Antibody Fv variants against an IDEAL domain-containing protein

The starting design is an antibody Fv with no reliably predicted position on its target, an IDEAL domain-containing protein. All structures and changes in binding described here are computed, and none is measured.

Target: MIYEKACNVTMDQVIAALKRKDAEERIPVLRYELDYELATLYDALLEEDKAQIKRSKERLKKLRREMLLLEV

Starting design: VH: QVQLVQSGAEVKKPGASVKVSCKASGYTFTSVLIHWVRQAPGQGLEWMGYINPKKGRTKYHQNFKDRVTMTRDTSISTAYMELSRLRSDDTAVYYCARRNAGFKSLGAWLYWGQGTTVTVSS VL: DIVMSQSPSSLSASVGDRVTITCKSSQSLYPSFYRLNYLAWYQQKPGKSPKLLIYWASSRESGVPDRFSGSGSGTDFTLTISSLQPEDFATYYCQQTLGGATFGQGTKLEIK

Predicted starting complex, target first:
């Protein structure tokens, strides 16, 4: 049920979560994976790689859902 | 340590081609784009294009599109830039570069090759 | 192409001076997706590769002295050196990284 509430997370919400003071307390592995996927998406947007853009956005949605579970 | 090491200086005649190499180390070669930039003597930095080392996909600036070819060999973590039909105004230092790692510093290029001087003279 | 217009093209100054260099882009470098300005500043000395100073318009790269600061957003950006040191005499470039990459023409900072 918690997963359904997080399925439409925006990129702004992901970026904001990384920038919040509370983000310093998140699991280091999750922070690393978010950093990696945001950087991968940046390259894909620059390249206009539609397939990678889709994959990276889906991966970021899943990572954001995991962040919401950890915050509760 | 991330390192980009370029091939040595080249002297060429007009009409020839030059192929500059950029050997990457200290990171996963296929994970980021490699950009190529040149700088003529006393001039600014001119972006030539990039290659995606994973897929080999390229984008060339319009000024070089007809004469430049960017390739890579993933087995030796090396990118290549070849410029054909050389003219005297192609005399420049050629650089390879890549962006910073991680989100907080991406979009800027921390890592540059040492530069390769190409001199085109008759 | 996103055109980058940098000024001045050259600047004479003395050690201890405060200098500013401006950079304007032909379109906004602040896309809503990341909410960051795609603008970097580089220092280049003769015979050397460019050295990154500032990323995201205002963030200082590790090891860069705090006398270097970047400001601005959207289309208008400024690099400020608050108190020039002898090692700061170099050429400075702005760069956009939103679409391809383009550089300003450069600002040569010379000792007066």
């Amino acid at each position: 049920m918690i997963y359904e509430k997080a399925c439409n997370v925006t990129m702004d919400q992901v970026i904001a979560a990384l920038k919040r003071k509370d983000a310093e307390e998140r699991i280091p592995v999750l922070r690393y994976e978010l950093d990696y996927e945001l950087a991968t998406l940046y390259d894909a947007l620059l390249e206009e790689d539609k397939a990678q853009i889709k994959r990276s956005k889906e991966r970021l949605k899943k990572l954001r859902r995991e962040m919401l579970l950890l915050e509760v | 340590q991330v390192q980009l090491v370029q091939s040595g200086a080249e002297v060429k005649k007009p009409g020839a081609s030059v192929k500059v190499s950029c050997k990457a180390s200290g990171y996963t070669f296929t994970s980021v784009l490699i950009h190529w930039v040149r700088q003529a003597p006393g001039q600014g930095l001119e972006w030539m294009g990039y290659i995606n080392p994973k897929k080999g996909r390229t984008k060339y600036h319009q000024n070089f599109k007809d004469r430049v070819t960017m390739t890579r060999d993933t087995s030796i973590s090396t990118a290549y830039m070849e410029l054909s039909r050389l003219r005297s105004d192609d005399t420049a230092v050629y650089y390879c570069a890549r962006r910073n790692a991680g989100f907080k510093s991406l979009g800027a290029w921390l890592y540059w090759g040492q530069g390769t001087t190409v001199t085109v003279s008759s | 192409d996103i055109v980058m217009s940098q000024s001045p093209s050259s600047l004479s100054a003395s050690v201890g001076d405060r200098v500013t260099i401006t950079c304007k882009s032909s379109q906004s470098l602040y896309p809503s997706f990341y909410r960051l300005n795609y603008l970097a500043w580089y220092q280049q000395k003769p015979g050397k590769s460019p050295k990154l100073l500032i990323y995201w318009a205002s963030s200082r790269e590790s090891g860069v002295p705090d006398r270097f600061s970047g400001s601005g957003s959207g289309t208008d950006f400024t690099l400020t050196i608050s108190s020039l040191q002898p090692e700061d005499f170099a050429t400075y470039y702005c760069q956009q990284t939103l679409g391809g990459a383009t550089f300003g023409q450069g600002t040569k900072l010379e000792i007066k």

HC and LC mark the binder's heavy and light chains, and residues without either label belong to the target. Numbering is sequential along each chain.

The first mutant combines R to K at HC position 57 with T to S at LC position 97. Neither old residue has contacts that can be assigned. Predicted affinity is higher, and both edits are kept. The Fv now settles against a target helix and its adjoining loop, where HC K57 hydrogen-bonds to the E47 backbone and LC S97 uses its own backbone to bond with Y42. Either edit could be responsible.

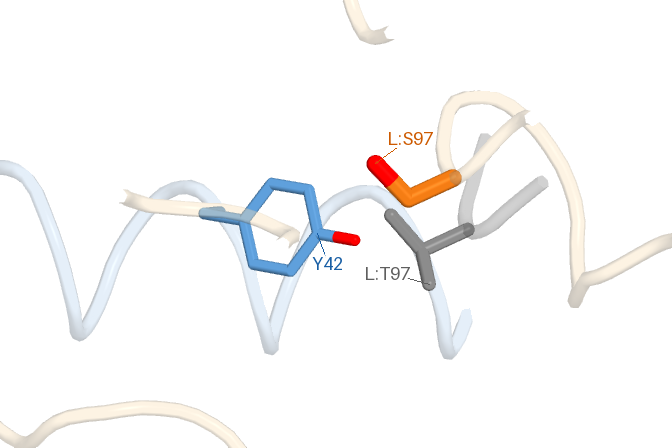
T to S at LC position 97 beside target Y42, with the old side chain gray, the new one orange and the target blue. The close-ups each come from a single predicted structure, whose polar contacts are dashed; a bond that most other predictions lack is treated as absent in the text.

Next comes G to T at HC position 107, a CDR-H3 glycine that grazes Y42. The edit is expected to hurt and is dropped. The Fv loses its defined placement, perhaps because the loop needs glycine's small size or backbone freedom.

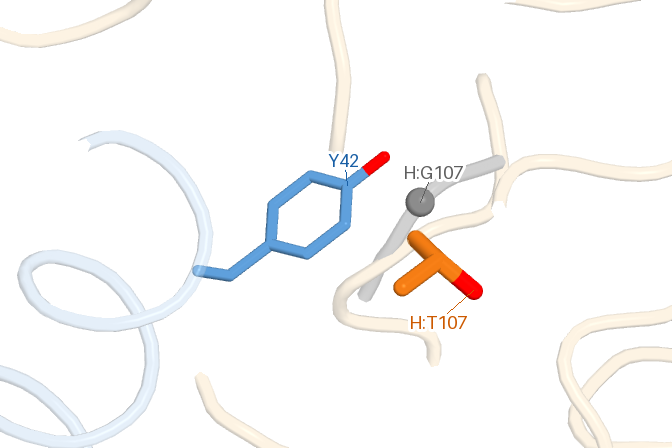
G to T at HC position 107, with target Y42.

R to S at HC position 99 replaces an arginine that forms a salt bridge with D43, hydrogen-bonds to the A39 backbone and rests against Y42. This mutant is expected to be a much weaker binder than the best design so far. No dependable pose emerges, plausibly because serine has neither the reach nor the charge to pair with D43.

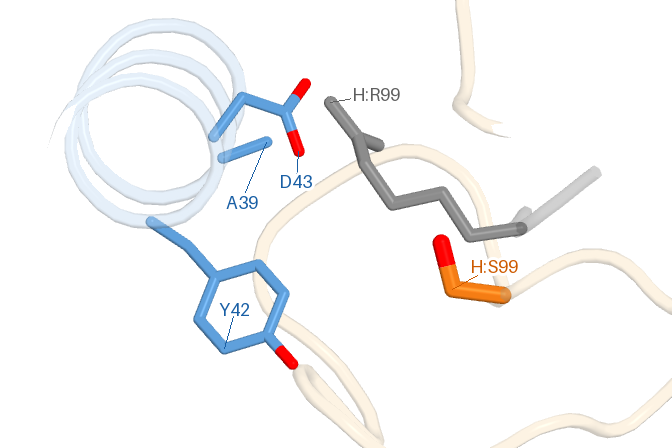
R to S at HC position 99, with target A39, Y42 and D43.

H to N at HC position 35 alters a CDR-H1 residue that only brushes L46. Predicted affinity is about the same, and histidine stays. The asparagine makes no lasting contact, while HC L33 gains packing against D43 and HC Y50 loses it against L46, changes that may offset each other.

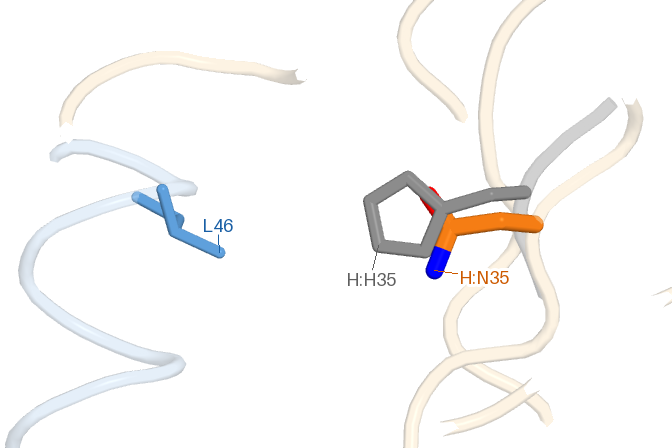
H to N at HC position 35, with target L46.

In CDR-H2, Y to M at HC position 50 comes with K to R at HC position 57. The tyrosine lies against L46 and E47 and bonds to the L46 backbone, while the lysine bonds to the E47 backbone. The pair is expected to help and is carried forward. Methionine retains the packing, and the restored arginine keeps the E47 bond while lying against E47 and D49. HC L33 also reaches D43 and L46, and HC K59 gains a salt bridge with E48, though HC K55 loses one with E47. A closer overall fit may explain the gain, which neither edit can claim alone.

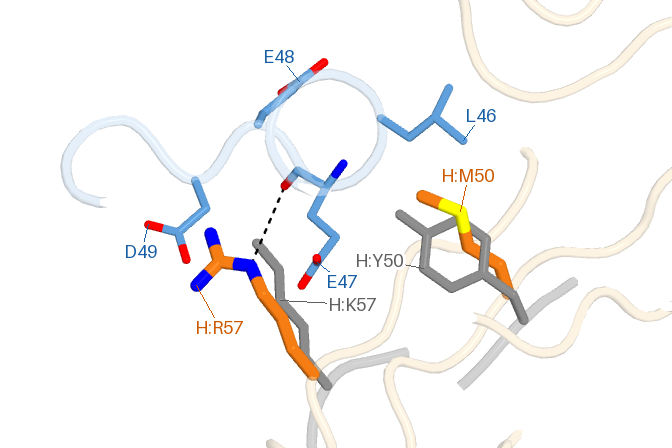
Y to M at HC position 50 and K to R at HC position 57, with target L46, E47, E48 and D49.

In CDR-L1, Y to I at LC position 34 is paired with Y to G at LC position 38. Both tyrosines touch Y42, and LC Y34 also contacts L38 and L41 and bonds to the backbones of L38 and Y42. Predicted affinity is lower, so neither edit is kept. The placement becomes uncertain, probably because so much packing surface is removed along with the hydrogen bonds.

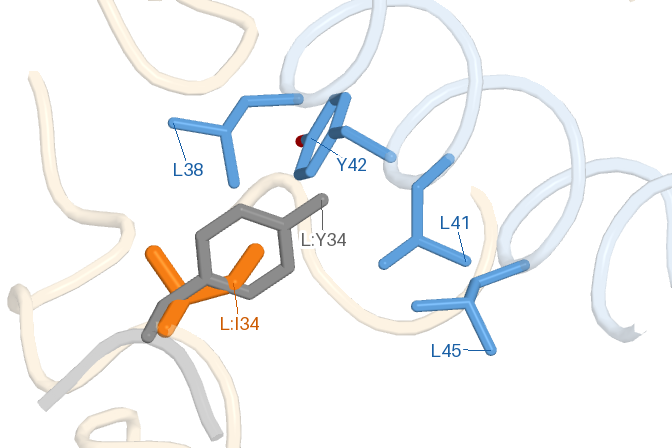
Y to I at LC position 34, with target L38, L41, Y42 and L45.

Y to M at LC position 38 changes just one of those neighbors of Y42. This is expected to be a stronger binder and becomes the best design so far. Methionine still meets Y42, although LC Y34 loses touch with L41. A flexible nonpolar chain may fit the target ring better, but the contacts alone do not explain the gain.

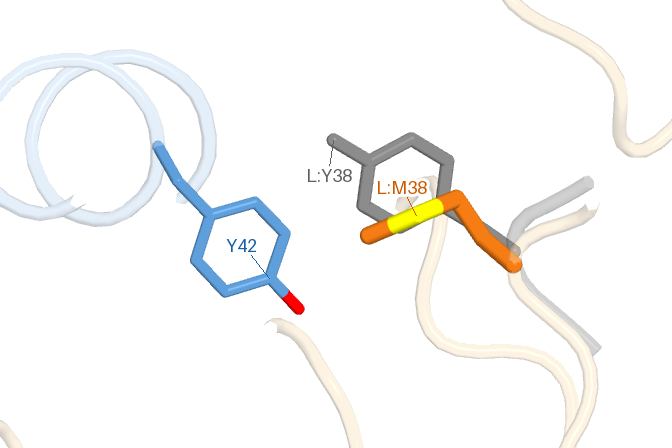
Y to M at LC position 38, with target Y42.

Another mutant carries R to Y at HC position 57 and R to E at HC position 99. The first arginine lies against E47 and D49, and the second touches Y42 and pairs with D43. Predicted affinity is far lower, and both arginines stay. There is no trustworthy pose. Repulsion between glutamate and D43 is a likely factor, though the tyrosine may contribute.

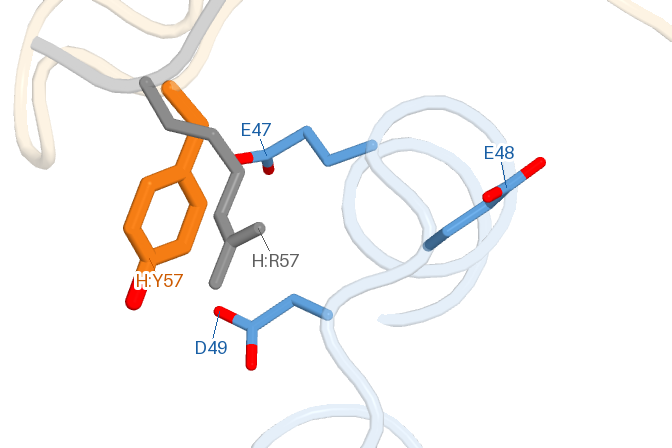
R to Y at HC position 57, overlaid on the earlier pose with target E47, E48 and D49.

R to K at HC position 99 is then combined with G to D at HC position 102, changing the partner of D43 and a glycine that skims D35 and A39. The pair is expected to hurt badly and is discarded. The Fv again has no clear placement. Lysine preserves the charge, so an added carboxylate near acidic D35 may be part of the problem.

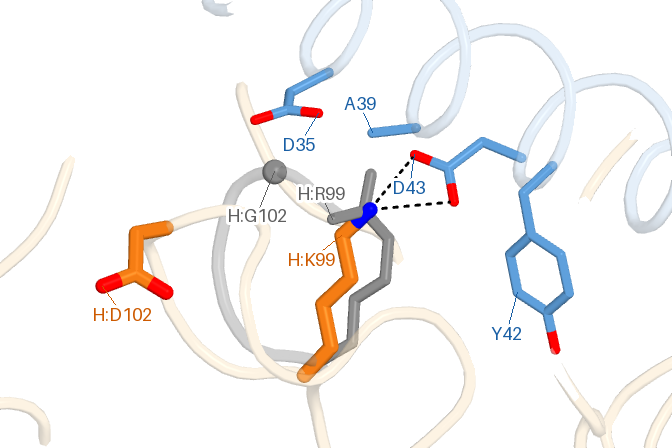
R to K at HC position 99 and G to D at HC position 102, with target D35, A39, Y42 and D43.

L to H at HC position 33 accompanies L to W at HC position 106. The first leucine covers D43, L46 and E47, and the second covers A39 and Y42. The mutant is expected to be a much weaker binder, so the leucines remain. Histidine holds only D43, while tryptophan adds L38. HC F103 loses its backbone bond to D35, and LC F33 picks up target K57 and R64. Lost nonpolar packing or a bulky ring disturbing its neighbors could each account for the drop.

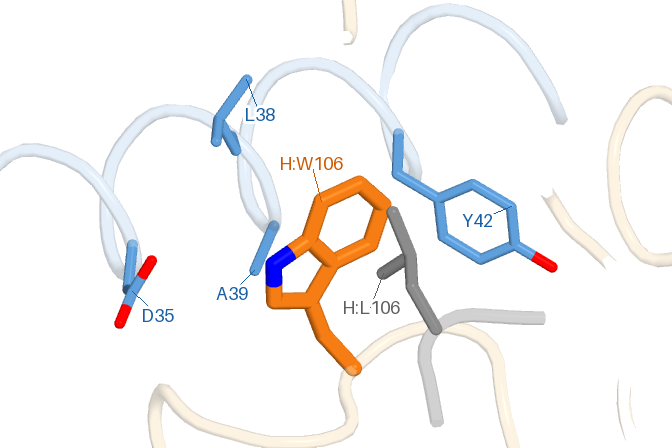
L to W at HC position 106, with target D35, L38, A39 and Y42.

R to K at HC position 99 now appears alone, replacing the arginine against Y42 and D43. Predicted affinity is lower, and arginine is retained. Lysine makes both contacts, though LC F33 loses L60. Charge alone seems insufficient, and arginine's broad, flat tip may suit the site better. The larger drop when aspartate accompanies this edit suggests a separate cost at HC position 102.

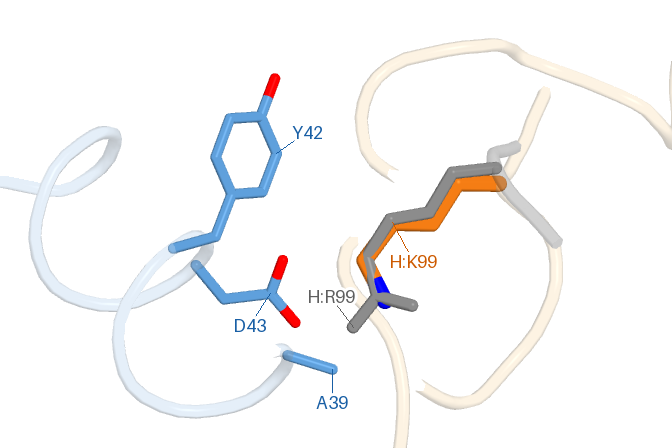
R to K at HC position 99, with target A39, Y42 and D43.

M to Y at HC position 50 is joined by Y to F at LC position 34. The methionine contacts L46 and E47, and the LC tyrosine touches L38 and Y42 and bonds to their backbones. Together the edits are expected to hurt, and they are set aside. HC Y50 bonds to the L46 backbone but packs only against E47, and the salt bridge from HC K59 to E48 disappears. Phenylalanine meets L41, Y42 and L45 without hydrogen bonds. Its missing hydroxyl may matter, but the two effects cannot be separated.

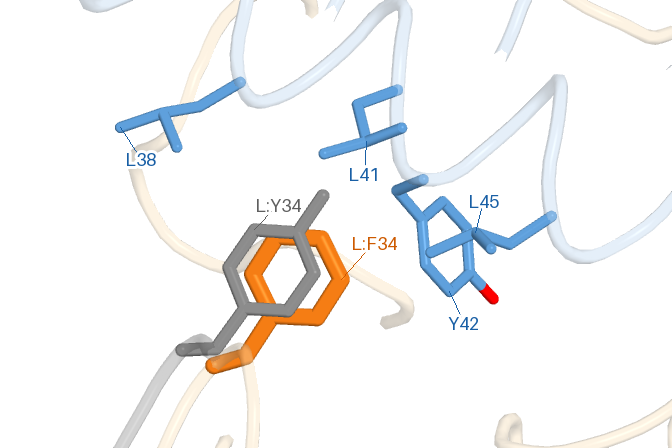
Y to F at LC position 34, with target L38, L41, Y42 and L45.

S to A at HC position 31 and G to R at LC position 99 change residues that lightly touch D43 and L46, respectively. Predicted affinity is essentially unchanged, and neither is adopted. Both contacts remain marginal, suggesting these positions lie at the rim of the interface.

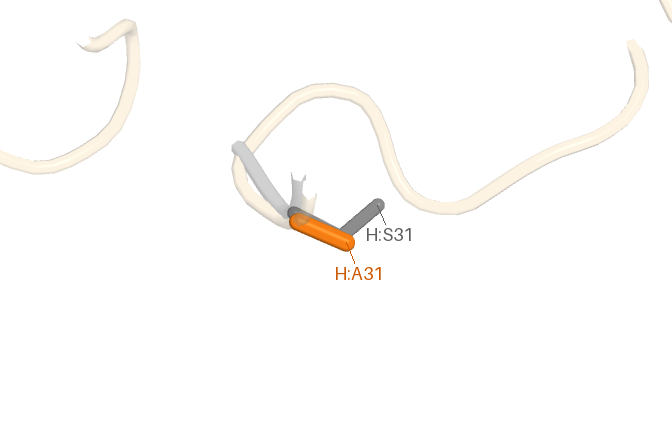
S to A at HC position 31, with no target residue close enough to draw.

P to H at LC position 31 comes with G to L at LC position 100. The proline has no persistent contact, and the glycine just reaches L46. The mutant is expected to be a stronger binder, and both edits are kept. Histidine only brushes L45, and leucine L46. Elsewhere, HC R57 gains a salt bridge with D49, HC R99 trades Y42 for packing and a backbone bond at A39, and HC L33 loses L46. The benefit may therefore be indirect, through how the Fv sits.

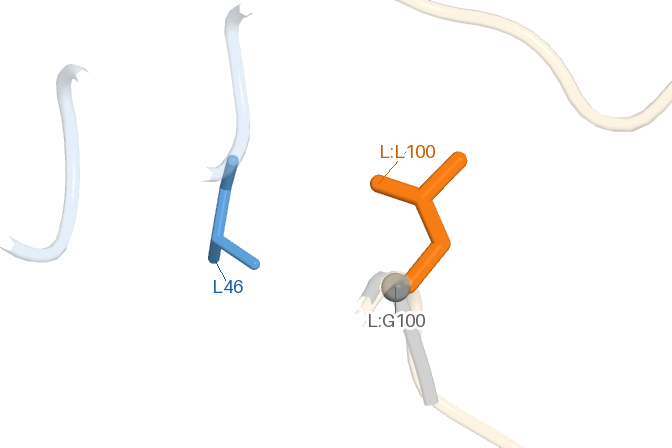
G to L at LC position 100, with target L46.

K to F at HC position 59 and L to D at LC position 100 replace the salt-bridge partner of E48 and the leucine near L46. Predicted affinity is far lower, and the pair is rejected. The pose shifts, with phenylalanine against R64 and L68 and aspartate paired with R65, while HC M50 leaves E47 and HC R57 leaves D49. A less positive binder probably suits the acidic loop poorly.

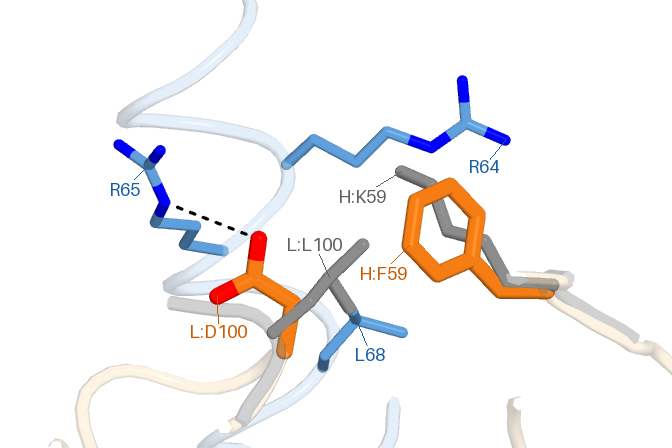
K to F at HC position 59 and L to D at LC position 100, with the old binder overlaid on the new pose beside target R64, R65 and L68.

The best design overall differs from the start by HC M50 and LC H31, LC M38, LC S97 and LC L100. Its predicted affinity is far higher than the start's, and its interface is modelled with moderate confidence.

Final design: VH: QVQLVQSGAEVKKPGASVKVSCKASGYTFTSVLIHWVRQAPGQGLEWMGMINPKKGRTKYHQNFKDRVTMTRDTSISTAYMELSRLRSDDTAVYYCARRNAGFKSLGAWLYWGQGTTVTVSS VL: DIVMSQSPSSLSASVGDRVTITCKSSQSLYHSFYRLNMLAWYQQKPGKSPKLLIYWASSRESGVPDRFSGSGSGTDFTLTISSLQPEDFATYYCQQSLGLATFGQGTKLEIK

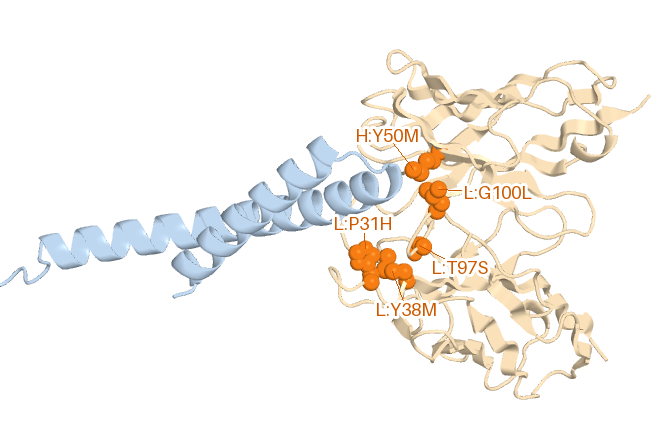
The final complex, with the target pale blue, the binder pale orange and side chains that differ from the start as orange spheres.

The predictions favor positive charge facing the target's acidic residues. The clearest case is arginine at HC position 99 for D43, where even lysine falls short, while HC R57 and HC K55 pair with D49, and HC K59 with E48. Along the helix they favor nonpolar packing from HC L33, HC M50, HC L106 and LC M38, accompanied by the rings of HC F103 and LC F33. Hydrogen bonds come from the LC Y34 hydroxyl to the helix backbone, the LC S97 backbone to Y42, and HC N52 to E47. They also favor keeping glycine at HC positions 102 and 107, and avoiding new acidic side chains near the target's own or stripping away the packing around Y42.